The target is the antitumor antibiotic C-1027 apoprotein from Streptomyces globisporus.

Target sequence: APAFSVSPASGLSDGQSVSVSVSGAAAGETYYIAQCAPVGGQDACNPATATSFTTDASGAASFSFVVRKSYTGSTPEGTPVGSVDCATAACNLGAGNSGLDLGHVALTFG

Starting binder: MESPKEFLLKILRRVDESPDLSEEEKFRKGLFVFRIFLWVNGNSGPDAREARRLFRRRFPDRFRAA

Here is the predicted structure of the unmutated complex.
């Protein structure tokens, strides 16, 4: 199974760069990654930091991602949900592609 | 670069090949990756609008009523 990890994932500050590591995924495939949290029963993700990465010939990738303690969240339909505060919401970093989930890693601030 | 319609059709094939997932899980997992794709690659234009229409047609009871 693919490994999807984030370091550090706890003790985070707003605007901190974390290292994302992927291994054992499909080779040469593009994936999509965003910071999200459940808000009001909906998955509120941050469009401002959403990005993609492409695995190398061995199915691996490593890159930096900037996390936010708070952000303006958007519903899957694109409707703003207002400010998401990761001090109270269960924020995570989630990734996937058309093969669905690669994984999710909890993010803890403070 | 893969178009929004091509990406969406792959998602739909993948969820339809996943009988162990409930319709709710299919919707949530499919929408997650589709949303991020659109934010990263562009969420306007006729191809993106067609992709959204196809997704809504597959999961009609899950979208907010217009």
């Amino acid at each position: 199974a693919p490994a999807f990890s984030v370091s550090p994932a706890s003790g985070l500050s707003d605007g901190q760069s974390v290292s994302v590591s992927v291994s054992g995924a499909a080779a040469g495939e593009t994936y999509y990654i965003a910071q999200c949290a459940p808000v009001g029963g909906q998955d509120a993700c941050n469009p401002a930091t959403a990005t993609s990465f492409t695995t190398d010939a061995s199915g691996a990738a490593s890159f930096s991602f900037v996390v936010r303690k708070s952000y303006t969240g958007s519903t899957p339909e694109g409707t703003p949900v207002g400010s998401v505060d990761c001090a109270t919401a269960a924020c995570n970093l989630g990734a996937g592609n058309s093969g669905l989930d690669l994984g999710h890693v909890a993010l803890t601030f403070g | 670069m893969e178009s929004p319609k091509e990406f969406l059709l792959k998602i739909l094939r993948r969820v339809d090949e996943s009988p162990d997932l409930s319709e709710e899980e299919k919707f949530r997992k499919g929408l997650f990756v589709f949303r991020i794709f659109l934010w990263v690659n562009g969420n306007s234009g006729p191809d993106a609008r067609e992709a959204r229409r196809l997704f809504r047609r597959r999961f009609p009871d899950r979208f907010r009523a217009a």

All structures and effects on binding here are a prediction model's estimates, presumably reasonable but never measured.

The first design changes binder Lys10 to Ile, and predicted affinity is lower. Both side chains rest against target Ser98 from helix 1, but binder Arg14 and Val15 now lose touch with target Leu100. A branched hydrocarbon may suit this polar spot less than flexible lysine. The starting binder remains the reference, the best design so far, on which each new edit is made.

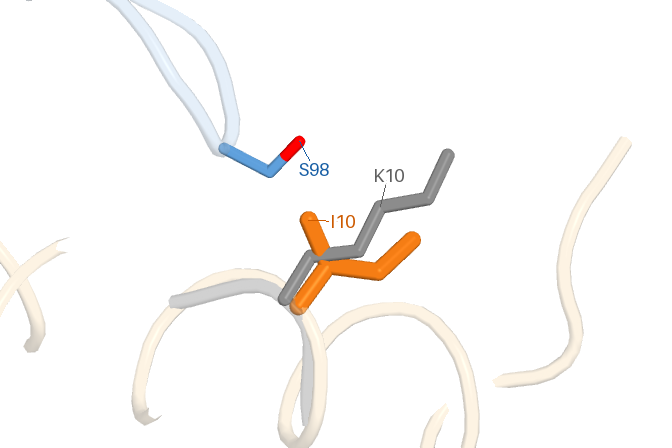
Lys10 to Ile beside target Ser98, with the old side chain gray, the new one orange and the target blue. Only one of the repeated predictions is pictured each time, with dashes for its possible hydrogen bonds; the discussion ignores those that don't recur across predictions.

With Val15 to Gln, further along helix 1, computed binding goes down. Valine lies against target Leu100, whereas glutamine finds no lasting partner. Binder Arg14 gains a salt bridge to target Glu29, which apparently does not make up for the lost hydrophobic contact.

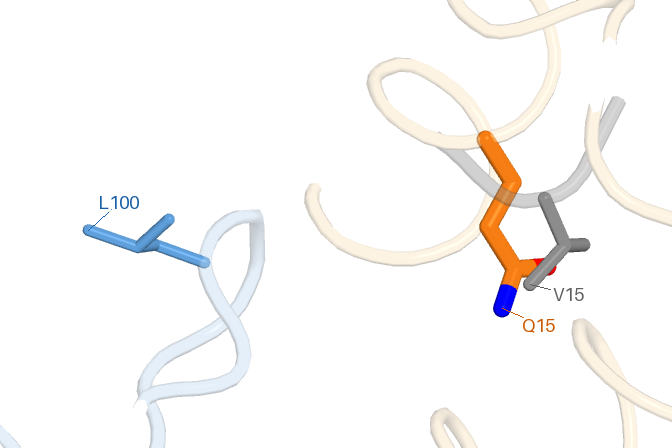
Val15 to Gln near target Leu100.

Editing Leu31 to Lys, Ile36 to Leu and Phe37 to His, all in helix 2, is expected to reduce affinity. Lysine gives up leucine's contact with target Pro76, position 36 trades target Ala34 for Ala95, and histidine stays against target Tyr32. The more polar helix face may be responsible, though no single edit can be blamed.

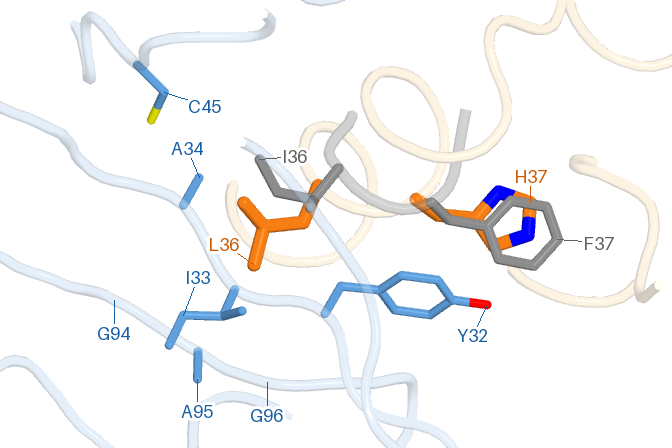
Ile36 to Leu and Phe37 to His around target Tyr32, Ala34 and Ala95.

The design with Trp39 to Ala in helix 2 is expected to be a stronger binder, and becomes the reference. Tryptophan covers target Cys45, Pro47, Ala50 and Ser74, a patch that alanine only grazes. The binder shifts, bringing its Phe32 to target Gly103 and its Val33 to target Leu100, while its Lys29 loses a salt bridge to target Asp101. Removing the bulky ring may let the whole helix settle better.

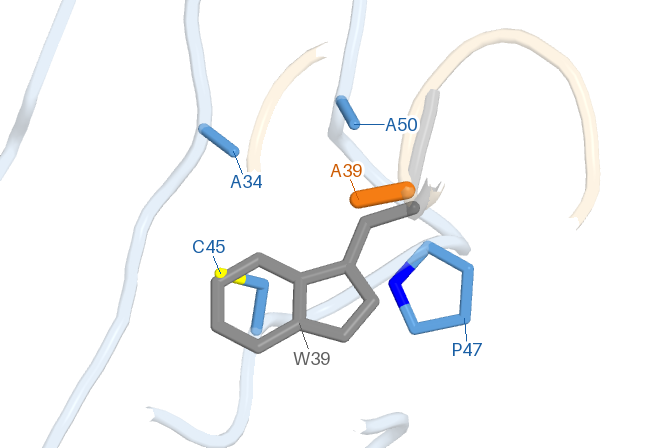
Trp39 to Ala near target Cys45, Pro47 and Ala50, with the old binder laid onto the new pose.

Changing the new Ala39 to Val lowers predicted affinity. Valine makes fuller contact with target Cys45, Pro47 and Ala50, but binder Arg14 loses its hydrogen bond to the backbone of target Gly99. Even modest bulk here seems to cost fit elsewhere, and alanine stays.

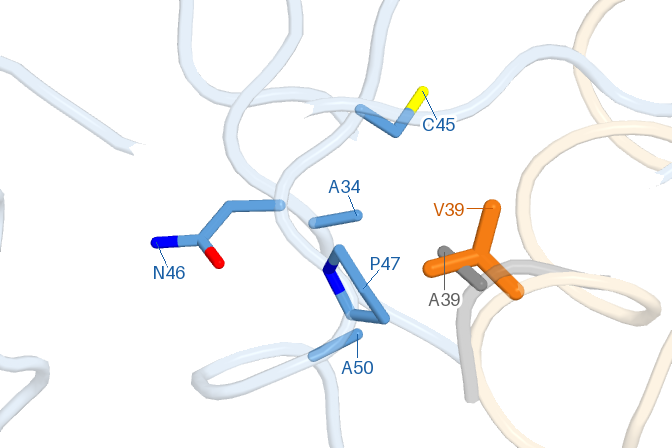
Ala39 to Val facing target Cys45, Pro47 and Ala50.

Ile11 to Ser, in helix 1, is expected to give a weaker binder. Either residue touches target Ser98, but binder Phe32 loses target Gly94 and His104. A hydrophobic side chain at position 11 may help support the two helices in a way that small, polar serine cannot.

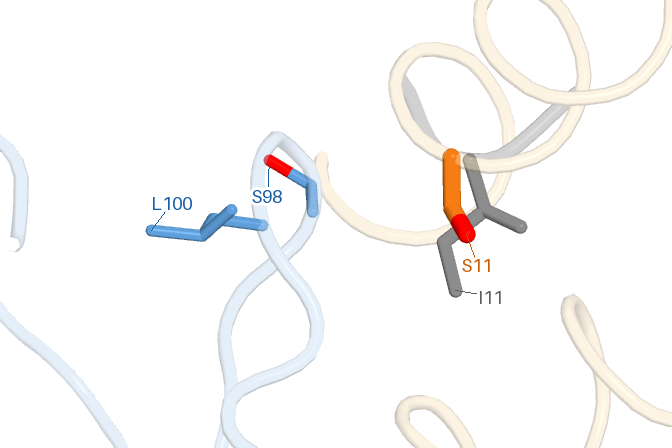
Ile11 to Ser beside target Ser98 and Leu100.

Val40 to Tyr leaves computed binding about the same, and the reference keeps valine. From the end of helix 2, both reach target Tyr32, Ala50 and Thr51, and tyrosine extends to Ser52. There appears to be room for a ring here, but little reward for it.

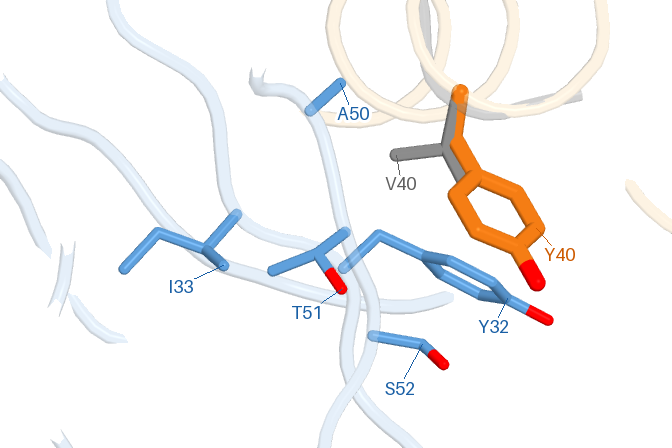
Val40 to Tyr with target Tyr32, Ala50, Thr51 and Ser52.

Predicted affinity is lower with Leu38 to Ile in helix 2. Both isomers touch target Pro76, so that contact does not explain the result. Branching nearer the backbone may nudge the helix, since binder Leu31 parts from Pro76 and binder Arg14 loses its hydrogen bond to target Gly99.

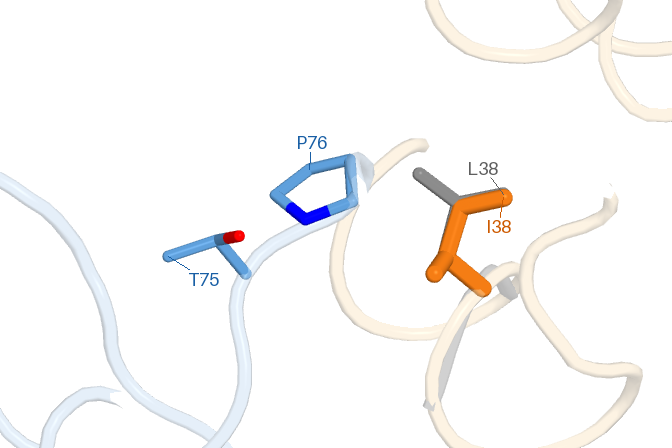
Leu38 to Ile next to target Thr75 and Pro76.

A design combining Ile11 to Leu with two helix 3 edits, Arg52 to Thr and Arg56 to Tyr, has essentially unchanged predicted affinity and is not kept. Leucine adds contact with target Leu100. Threonine loses arginine's hydrogen bond to the backbone of target Pro76, and tyrosine replaces a salt bridge to target Glu77 with a hydrogen bond and packing. The gains and losses may cancel.

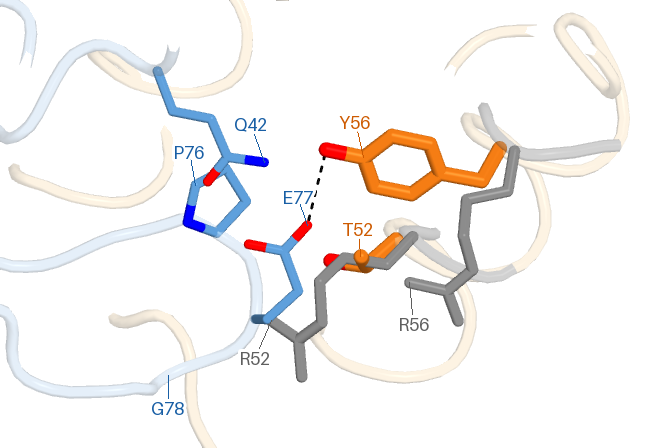
Arg52 to Thr and Arg56 to Tyr near target Pro76 and Glu77.

Phe63 to Trp, in the binder's C-terminal loop, is expected to enhance affinity and joins Ala39 in the reference. Phenylalanine only brushes target Glu77, while tryptophan lies against both Pro76 and Glu77 and hydrogen-bonds to the latter. The indole probably helps through its broader surface and its NH donor, which phenylalanine lacks.

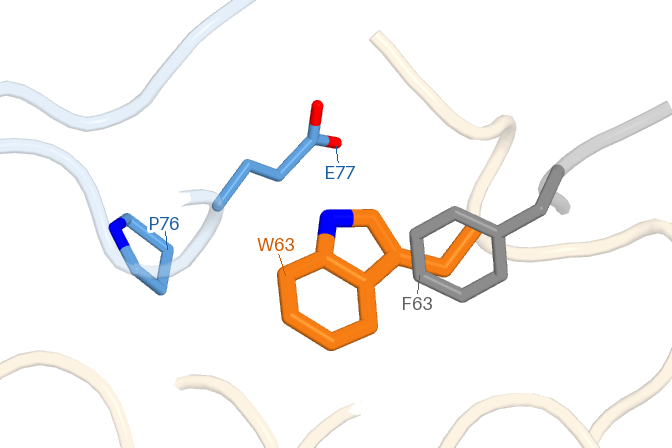
Phe63 to Trp beside target Pro76 and Glu77.

Computed binding holds steady with Gly30 to Ala in helix 2, so glycine stays. Either residue merely skims target Leu100, and the added methyl group seems to contribute little to the interface.

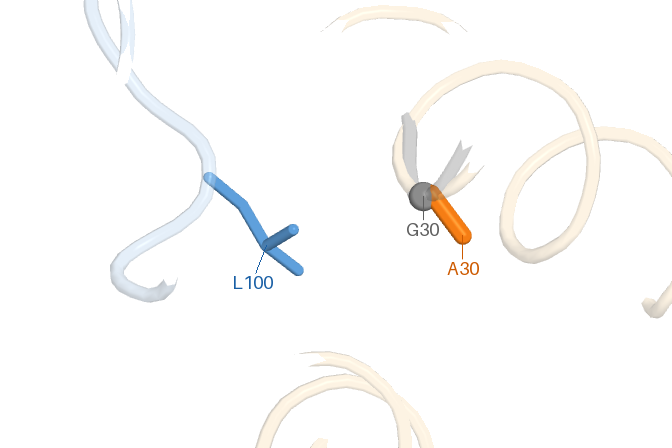
Gly30 to Ala near target Leu100.

Together, Met1 to Gln, Ile36 to Leu and Arg52 to Met make no clear difference to predicted affinity. Position 1 has no stable target contact either way. Leucine keeps target Tyr32, Ala34, Gly94 and Ala95 but loses Ile33. Methionine lies along target Pro76 and Glu77 without arginine's backbone hydrogen bond, so packing may compensate. The reference is unchanged.

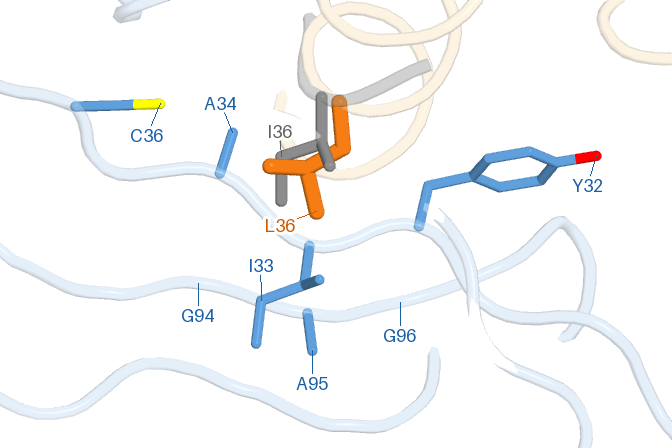
Ile36 to Leu among target Tyr32, Ala34, Gly94 and Ala95.

With Ile11 to Val, Arg35 to Ser and Ile36 to Leu, computed binding goes up, and all three edits enter the reference. Valine keeps target Ser98, and leucine retains most of isoleucine's contacts. In helix 2, serine replaces arginine's salt bridge to target Asp43 with a hydrogen bond. Binder Phe34 now reaches target Pro76, although binder Trp63 loses its hydrogen bond. The shorter serine may allow a closer fit, but its effect is not isolated.

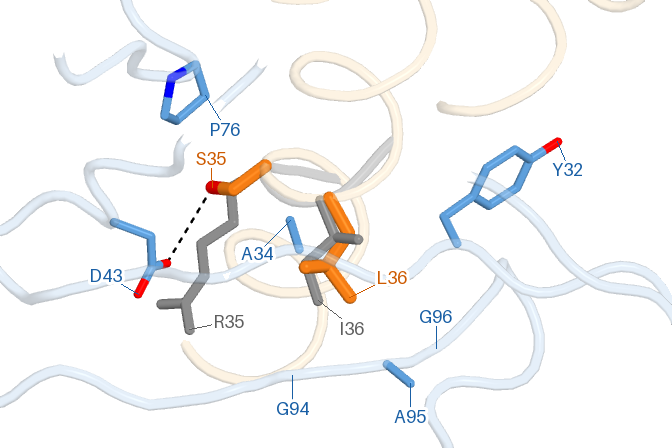
Ile36 to Leu and Arg35 to Ser with target Tyr32, Ala34, Asp43 and Pro76.

The design carrying Ser35 to Arg, Arg52 to Lys and Trp63 to Tyr is expected to be a much weaker binder. Arginine restores the salt bridge to target Asp43, but binder Phe34 leaves target Pro76. Lysine preserves the backbone hydrogen bonds to target Pro76 and Glu77, whereas tyrosine has no lasting contact where tryptophan touched both. Poorer coverage of this target loop is a plausible cause, though the edits cannot be separated.

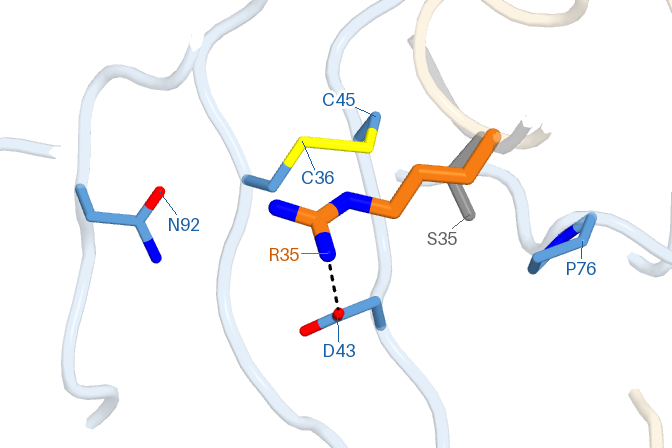
Ser35 to Arg near target Cys36, Asp43, Cys45 and Pro76.

The best design overall carries Ile11 to Val, Arg35 to Ser, Ile36 to Leu, Trp39 to Ala and Phe63 to Trp. Its interface is confidently modelled, and its predicted affinity is far higher than the starting binder's.

Final binder: MESPKEFLLKVLRRVDESPDLSEEEKFRKGLFVFSLFLAVNGNSGPDAREARRLFRRRFPDRWRAA

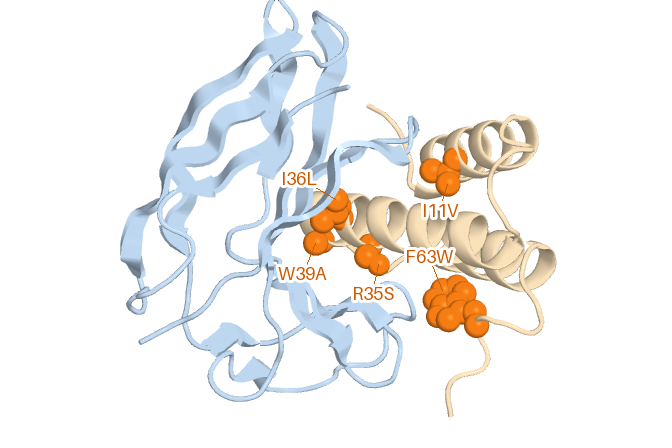
The final complex, with the target pale blue, the binder pale orange and side chains that differ from the start as orange spheres.

The predictions favor a largely hydrophobic helix 2, with binder Phe32, Val33, Leu36, Phe37 and Val40 against the target strands around Tyr32, Ala34 and Gly94 to Asn97. Position 39 does best with small alanine, and a short hydrogen-bonding residue at 35 may suit target Asp43. Along target Ser98 to Leu100, helix 1 fares best with Lys10 and aliphatic residues at 11 and 15, while its Arg14 bonds to the backbone. The target loop at Pro76 and Glu77 is best surrounded, by binder Leu31, Phe34, Leu38 and Trp63, with polar contacts from Arg52 and Arg56.

The predictions argue against bulk at binder position 39, polar residues at 11 and 15, and isoleucine at 10 or 38. An extra salt bridge is also no guarantee: the one from binder Lys29 to target Asp101 returns in several designs, none with higher predicted affinity than its reference.